# Mutating a helical minibinder against ApaG

The target is the bacterial protein ApaG, from Burkholderiales. Its binding site is a surface of beta strands and adjoining loops, where hydrophobic side chains lie among polar and charged ones.

Target sequence: MQHPTLHVDVHTHYLPHQSSPAQSQYRFAYTVRITNQGAQAAQIIARHWWIEDANNRTEQVRGLGIVGEQPLLEPGETYEYTSGCALQTPQGQMRGHYLCVTDEGDVFECAIAPFEFNTTAQDNVAEIHSPNQEARVLH

Starting binder, 66 residues: MTLKEEGLEIIDEIIALLIYLGDKRKEPYLEFLKFVVEETEGDISETMFSIIKRIYRKVVKLVEAQ

Predicted complex (target, then binder):
């Protein structure tokens, strides 16, 4: 199958200074790296997320763009961004997909396997911030 | 004609061609177009307009290959 191949890695970390555990407020950042491993340019045009906390409360987030952009990724190109997530529990899970289109007009979904938030997660970014991406907290 | 008006006309054309095409390949395109219309409330950016035109060209090719 020669579907466009977007590889997605997600790294999360807890934001203690933006959280209030006594008020059941836990804030996390997640950094997404998307690499076009296919032979066609692909454009990310929308996202759809499901966010579930440890009490099985689920929230959906959908919208055009990712952090206000609709990046076109050439073969081999990587796009990185950071966004935020607020939970009422110290643990939770997020999953979803991006809606994408190739340079030839083929529409496809890029599925994102579930990834976890927890307050004990180590900051594993060793922190690579793309200088061309705005680091921000959304949600 | 505005970008919004032109974009919506192209979307209508895409939908008509997909109905003519009449197979399950149309479903991802229809989902995308519905999402665009709902999320923009019919206001269409230059970037989205370019995407819509790219999709239009693809759907025309699918119909022509039939």
């Amino acid at each position: 199958m020669q579907h466009p191949t977007l590889h997605v890695d997600v790294h999360t970390h807890y934001l203690p200074h933006q959280s209030s555990p006594a008020q059941s407020q836990y804030r996390f950042a997640y950094t997404v790296r998307i690499t076009n491993q296919g032979a066609q340019a692909a454009q990310i045009i929308a996202r759809h997320w499901w966010i579930e906390d440890a009490n099985n409360r689920t929230e959906q987030v959908r919208g055009l763009g990712i952090v206000g952009e609709q990046p076109l990724l050439e073969p081999g190109e990587t796009y990185e961004y950071t966004s935020g997530c607020a939970l009422q529990t110290p643990q939770g899970q997020m999953r979803g997909h991006y809606l994408c289109v190739t340079d030839e007009g083929d529409v496809f979904e890029c599925a994102i396997a579930p990834f976890e938030f927890n307050t004990t997660a180590q900051d594993n970014v060793a922190e690579i911030h793309s200088p061309n991406q705005e680091a921000r907290v959304l949600h | 004609m505005t970008l919004k008006e032109e974009g919506l006309e192209i979307i209508d054309e895409i939908i008509a061609l997909l109905i003519y095409l009449g197979d399950k390949r149309k479903e991802p395109y229809l989902e995308f177009l519905k999402f665009v219309v709902e999320e923009t409330e019919g206001d269409i950016s230059e970037t989205m307009f370019s995407i819509i035109k790219r999709i239009y060209r693809k759907v025309v090719k699918l119909v022509e290959a039939q």

Nothing here has been measured in a laboratory: the structures and all effects on binding are computed.

The site includes target I45, L64, L99, V101 and V107, along with Q43, R62 and an acidic stretch from D103 to D106. The binder faces it with helices 2 and 3. Every mutation is in the binder, and each mutant is made from and compared with the incumbent, the best design up to that point.

## Helix 3 and the near end of helix 2

What does K53Q do in helix 3?

Prediction: Predicted affinity is essentially unchanged, and the starting design remains the incumbent. Neither lysine nor glutamine keeps in contact with the target, which may be why the charge is dispensable. Elsewhere, binder Y29 loses its hydrogen bond to the backbone of target G105.

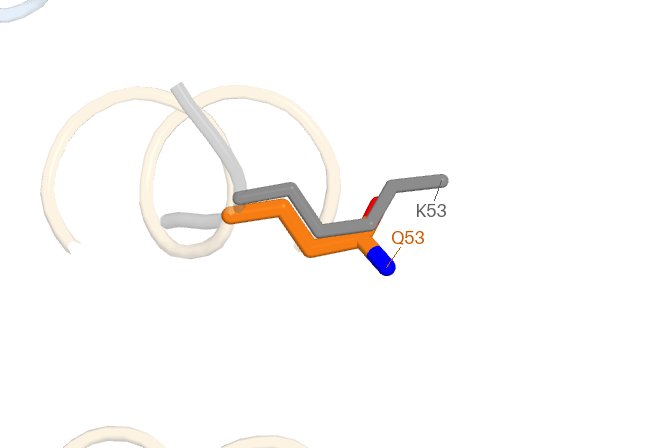
K53Q, with the old side chain gray and the new one orange; target residues, blue in these close-ups, are too distant to appear here. Throughout, dashed lines are the polar contacts of just the one model drawn; the text follows the consensus of the predictions, so the two can differ.

How does T47E, also in helix 3, fare?

Prediction: The modelled interface holds level, so threonine stays. Threonine rests against target Q70, whereas the longer glutamate hydrogen-bonds to target Q43, apparently an even trade.

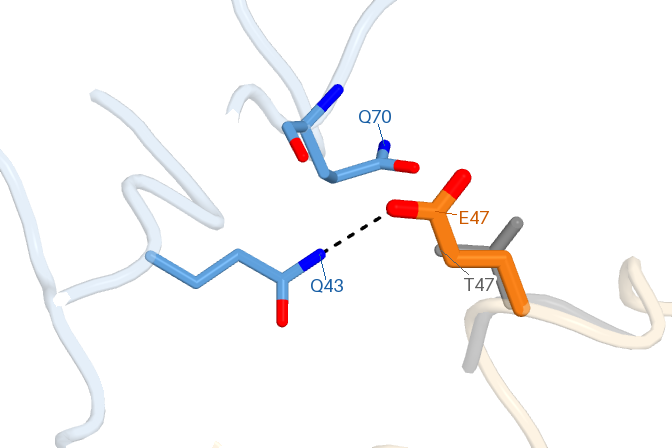
T47E with target Q43 and Q70.

What follows from P28K, early in helix 2?

Prediction: The mutant is about as good a predicted binder, and it is not kept. Proline lies against target V107, which lysine only grazes. In this design, loosening that contact seems to cost little.

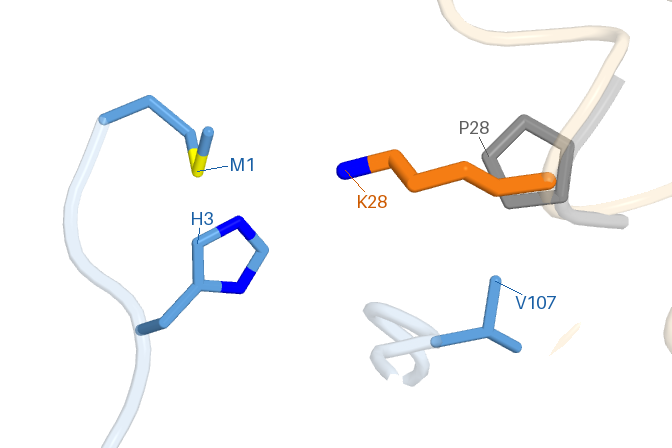
P28K with target M1, H3 and V107.

And L30M, two residues along?

Prediction: Predicted affinity rises, making this mutant the incumbent. Neither side chain consistently reaches the target, so the effect is probably indirect. Binder Y29 moves its hydrogen bond from the backbone of target G105 to that of V107, binder E31 gains one to target H48, and binder F32 meets target L64. The salt bridge from binder E38 to target R62 is lost.

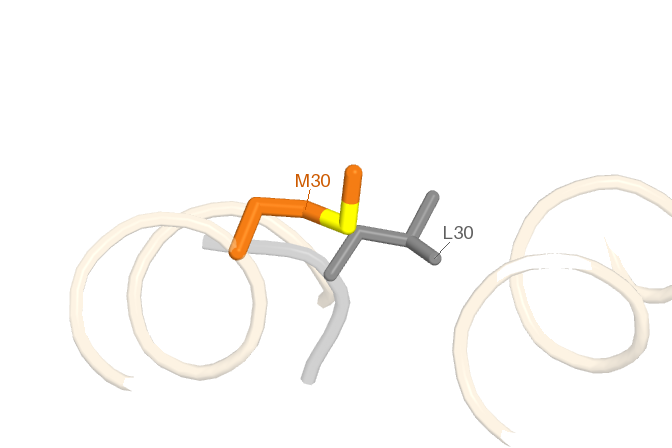
L30M, with no target residue near enough to draw.

## The target's acidic loop and the surface around L64

What happens with R54G in helix 3?

Prediction: The modelled interface deteriorates severely, and the binder can no longer be placed reliably. Arginine hydrogen-bonds to target Q43 and lies along target D103 and G105. Glycine offers no side chain for these contacts and may also loosen the helix.

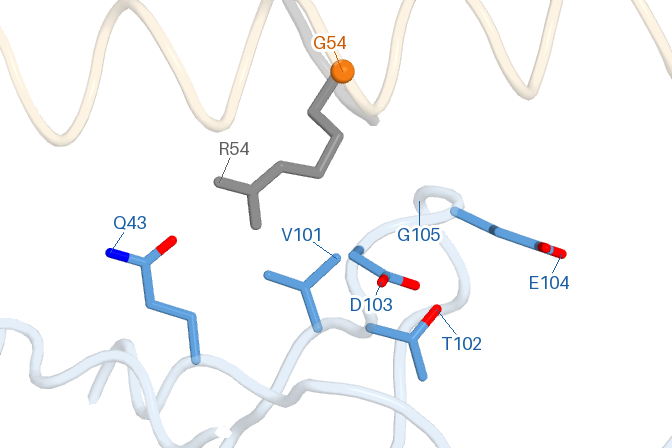
R54G with target Q43 and V101 through G105.

What is the effect of V36I in helix 2?

Prediction: This mutant is a poorer predicted binder. Valine sits against target L64, but isoleucine fails to hold that contact despite its extra carbon. The hydrogen bonds to target V107 and H48 that came with L30M also disappear, suggesting that the helix sits differently.

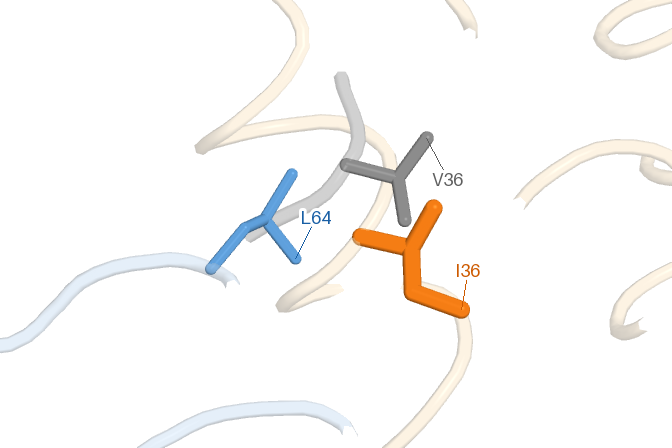
V36I beside target L64.

How does R54M compare with the incumbent?

Prediction: Predicted affinity stays about the same, and arginine is retained. Methionine gives up the hydrogen bond to target Q43 but still covers target D103 and G105, and adds V101. Binder E38 also regains its salt bridge to target R62. A long neutral side chain can apparently stand in for the positive one.

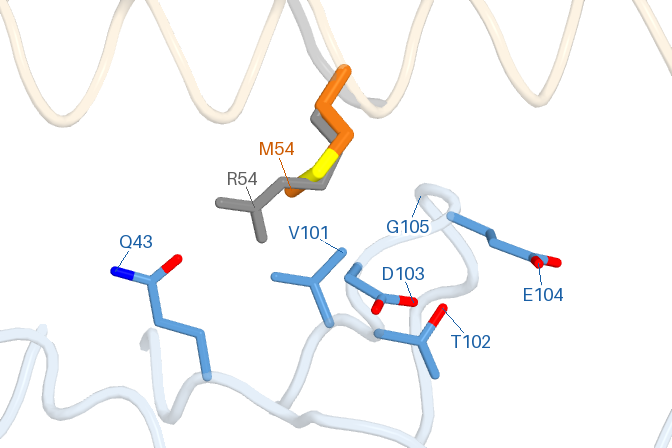
R54M with target Q43, V101, D103 and G105.

What about R54E, which reverses the charge?

Prediction: Predicted affinity falls steeply. No dependable bound arrangement emerges, so glutamate's contacts are unknown. A likely cause is repulsion, since it would bring a negative charge close to target D103 and E104.

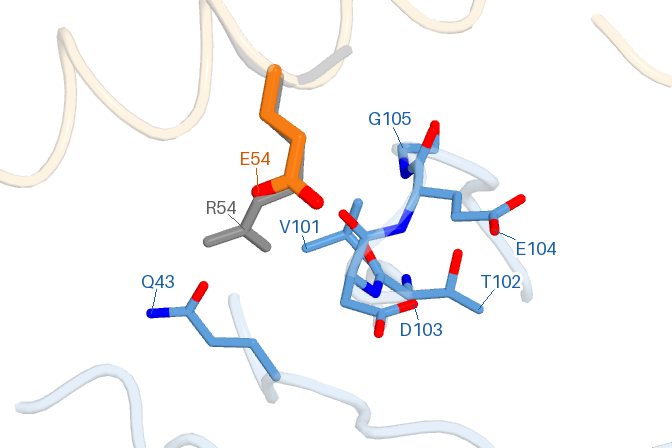
R54E laid onto the incumbent's pose, with target Q43, D103 and E104.

What does the smaller side chain of V36A do?

Prediction: The modelled interface deteriorates. Alanine loses valine's contact with target L64, binder F32 also leaves that leucine, and binder E31 no longer bonds to target H48. With both a larger and a smaller residue doing worse, valine seems to be a good fit in size.

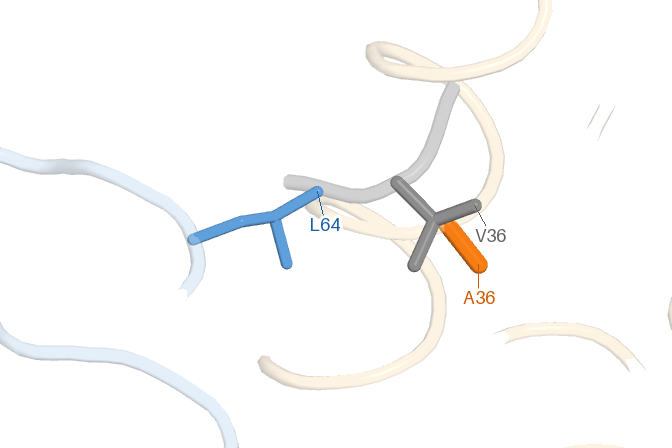
V36A beside target L64.

## Around target Q70 and the stretch from D103 to V107

How does T47E behave with L30M present?

Prediction: It is a better predicted binder, and L30M+T47E becomes the incumbent. Glutamate only brushes target Q70, where threonine makes firmer contact, so the local change does not explain the gain. Elsewhere, binder K34 no longer sits near the like-charged target R62, and binder R25 and Y29 reach target M1 and D106 respectively. A mutation's worth can depend on the design that receives it.

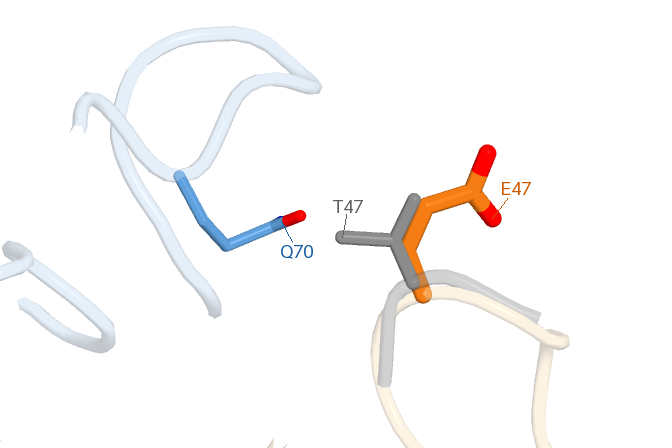
T47E beside target Q70.

What does R54E do in this incumbent?

Prediction: Once more, predicted affinity falls sharply, with no trustworthy placement of the binder. Arginine here hydrogen-bonds to both target Q43 and the backbone of T102. Given methionine's earlier showing, an acid facing an acidic loop is a likelier explanation than missing hydrogen bonds alone.

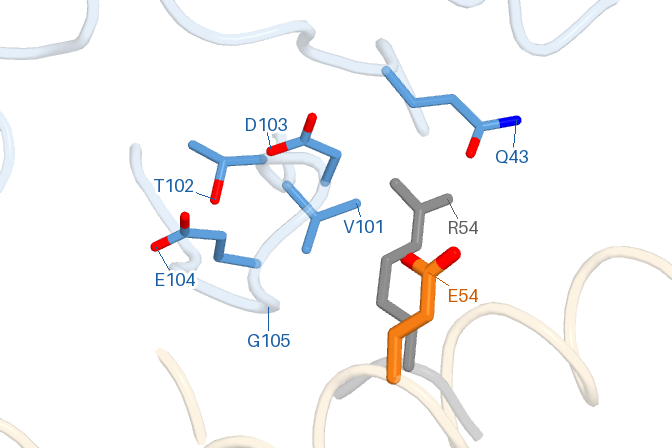
R54E with target Q43, T102, D103 and E104.

What comes of Y29F, which removes a hydroxyl from helix 2?

Prediction: The result is a poorer predicted binder. The ring still lies on target V107, but the hydrogen bond to that residue's backbone and the contact with target D106 are gone. The hydroxyl plausibly helps position the helix on this strand.

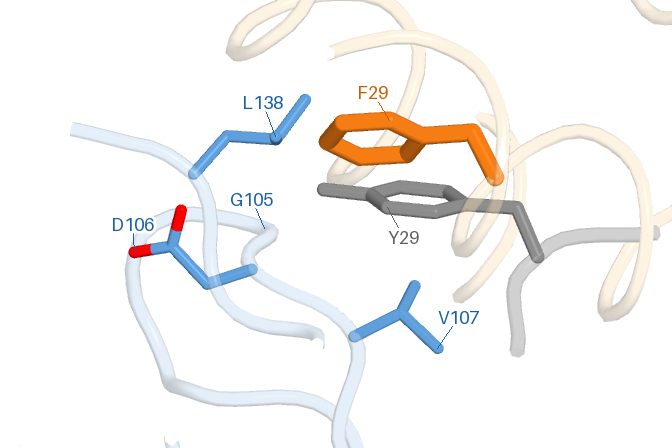
Y29F with target G105, D106 and V107.

And K58R, exchanging one basic residue for another in helix 3?

Prediction: There is no appreciable change in predicted affinity, so lysine stays. Both residues lie along target E104, G105 and D106 and form a salt bridge with D106. Either long, positive side chain appears to suit this acidic edge.

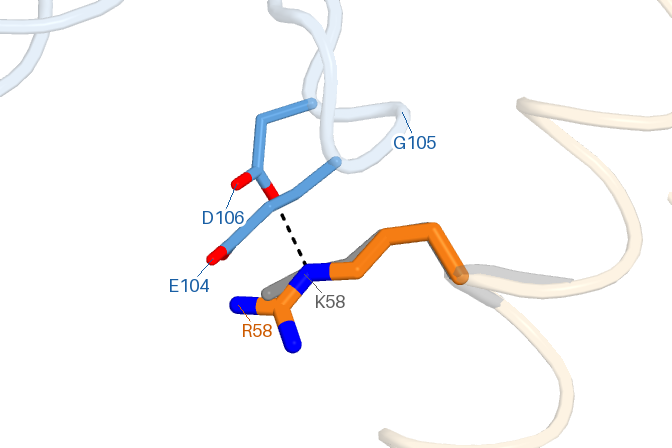
K58R with target E104, G105 and D106.

## The faces of the target's strands

How does V36I fare on top of L30M+T47E?

Prediction: The modelled interface deteriorates here too. Valine and isoleucine both merely skim target L64, so that contact cannot account for the difference. Further along helix 2, binder P28 loses target V107 and F108, hinting that the added bulk disturbs the helix's seating.

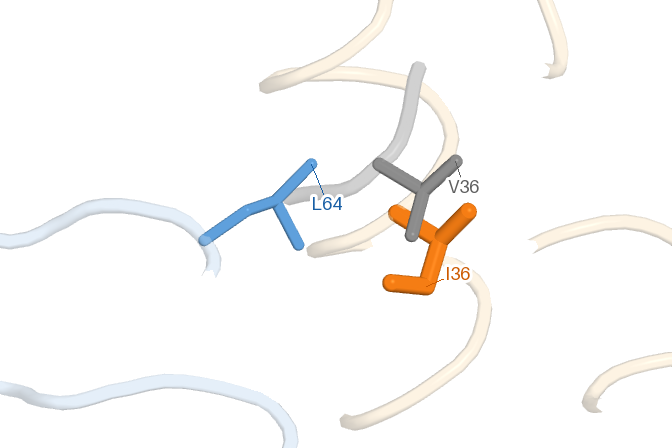
V36I next to target L64.

What does P28K do in the same background?

Prediction: This time predicted affinity falls a long way. Proline now nestles against both target V107 and F108, while lysine hardly reaches either, and binder Y29's hydrogen bond reverts from target V107 to G105. Proline's broader contact may explain why a mutation tolerated in the starting design is costly here.

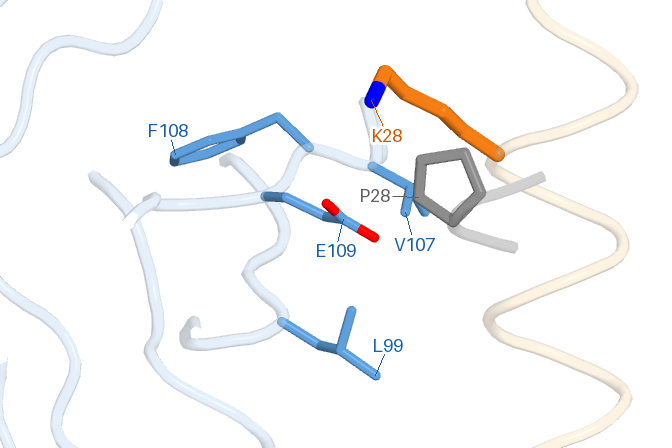
P28K with target L99, V107, F108 and E109.

What happens when I55A shortens a side chain in helix 3?

Prediction: The mutant is a much poorer predicted binder. Isoleucine makes hydrophobic contact with target V107, whereas alanine has only glancing contact with V107 and G105. It probably leaves a gap, for which a new hydrogen bond from binder E47 to target Q43 does not compensate.

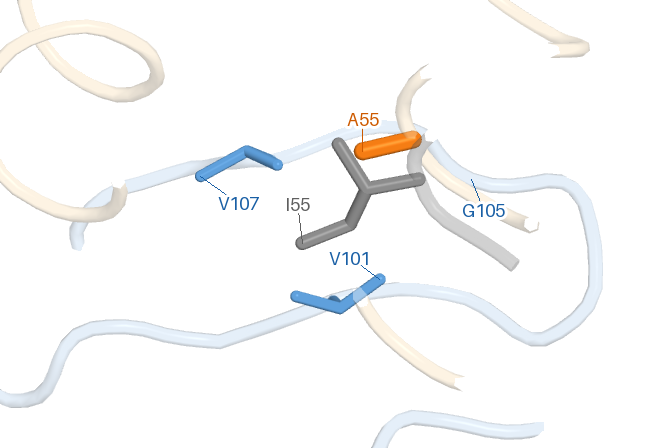
I55A with target V101, G105 and V107.

What about an acid at position 28, with P28E?

Prediction: The modelled interface deteriorates greatly. Glutamate loses proline's contact with target F108 and keeps only a trace of that with V107. Since both charges do badly in this incumbent, the loss of proline's compact, nonpolar ring probably matters more than the sign of the charge.

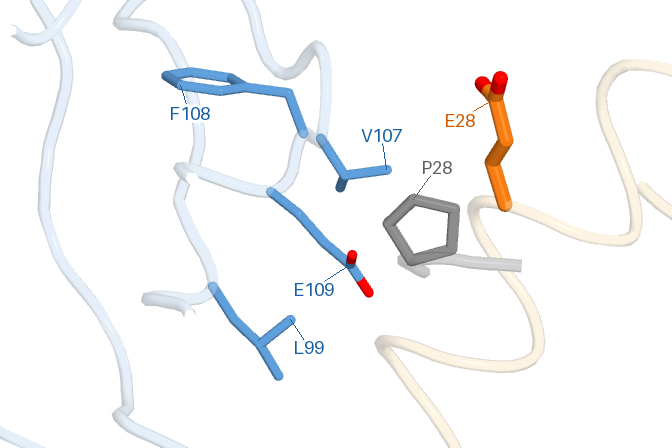
P28E with target L99, V107, F108 and E109.

How does F32M, in the middle of helix 2, turn out?

Prediction: Predicted affinity falls. Phenylalanine contacts target I45 and L64; methionine keeps I45, leaves L64 and reaches target L99, C100 and V107. Binder Y29 also loses its hydrogen bond to target V107. A flexible chain may touch widely yet fill the space less well than a rigid ring.

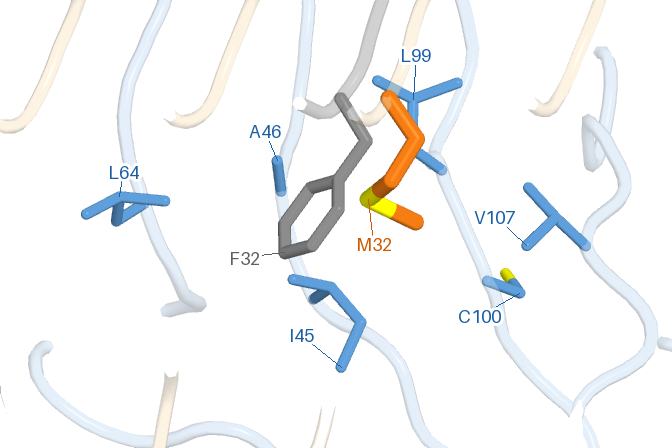
F32M with target I45, L64, L99, C100 and V107.

What does F35D do, one turn further along?

Prediction: The modelled interface improves greatly, and the mutant becomes the incumbent. Phenylalanine covers target A46, R62, G63 and L64, while aspartate only grazes R62, but the binder shifts its position on the target. Binder P28 leaves target V107 and F108, binder Y29 reaches target L99, and binder K26 gains a salt bridge to target D106 and a contact with V107. The gain probably comes from this new seating, which the bulky ring may have obstructed, more than from aspartate's own contact.

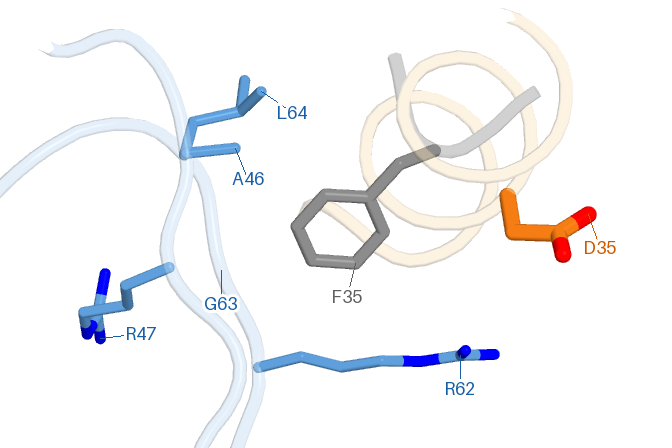
F35D with target A46, R47, R62, G63 and L64.

## The interface as a whole

The best design overall is L30M+F35D+T47E, a far better predicted binder than the start, with a confidently modelled interface.

Final sequence: MTLKEEGLEIIDEIIALLIYLGDKRKEPYMEFLKDVVEETEGDISEEMFSIIKRIYRKVVKLVEAQ

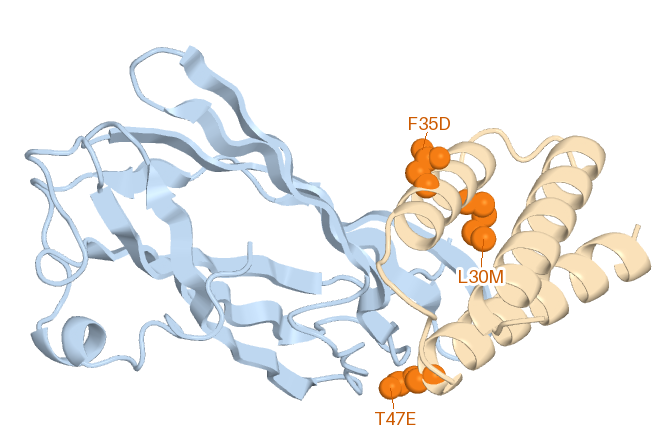
The final complex, with the target pale blue, the binder pale orange and the side chains that differ from the start as orange spheres.

The predictions favor a hydrophobic center with complementary charges at its edges. In the final model, binder Y29, M30 and I55 gather around target V107, binder F32 and L33 cover target L99, and binder V36, V37 and M48 meet target L64. Tyrosine at 29, an aromatic ring at 32, valine at 36 and a sizeable hydrophobic residue at 55 are preferred over the alternatives tried, although those comparisons all precede the shift in pose.

At the target's acidic stretch, the models favor a long side chain at binder position 54, arginine or methionine, and accept lysine or arginine at 58. In the final complex, binder K26 and E39 add salt bridges to target D106 and R62 respectively, and binder E47 hydrogen-bonds to target Q43.

The changes to avoid in the binder are glycine or glutamate at 54, alanine at 55, and a charge at 28 while proline there rests on both target V107 and F108. At 35, the predictions prefer small, acidic aspartate to phenylalanine, apparently because it lets the rest of helix 2 settle better against the strands.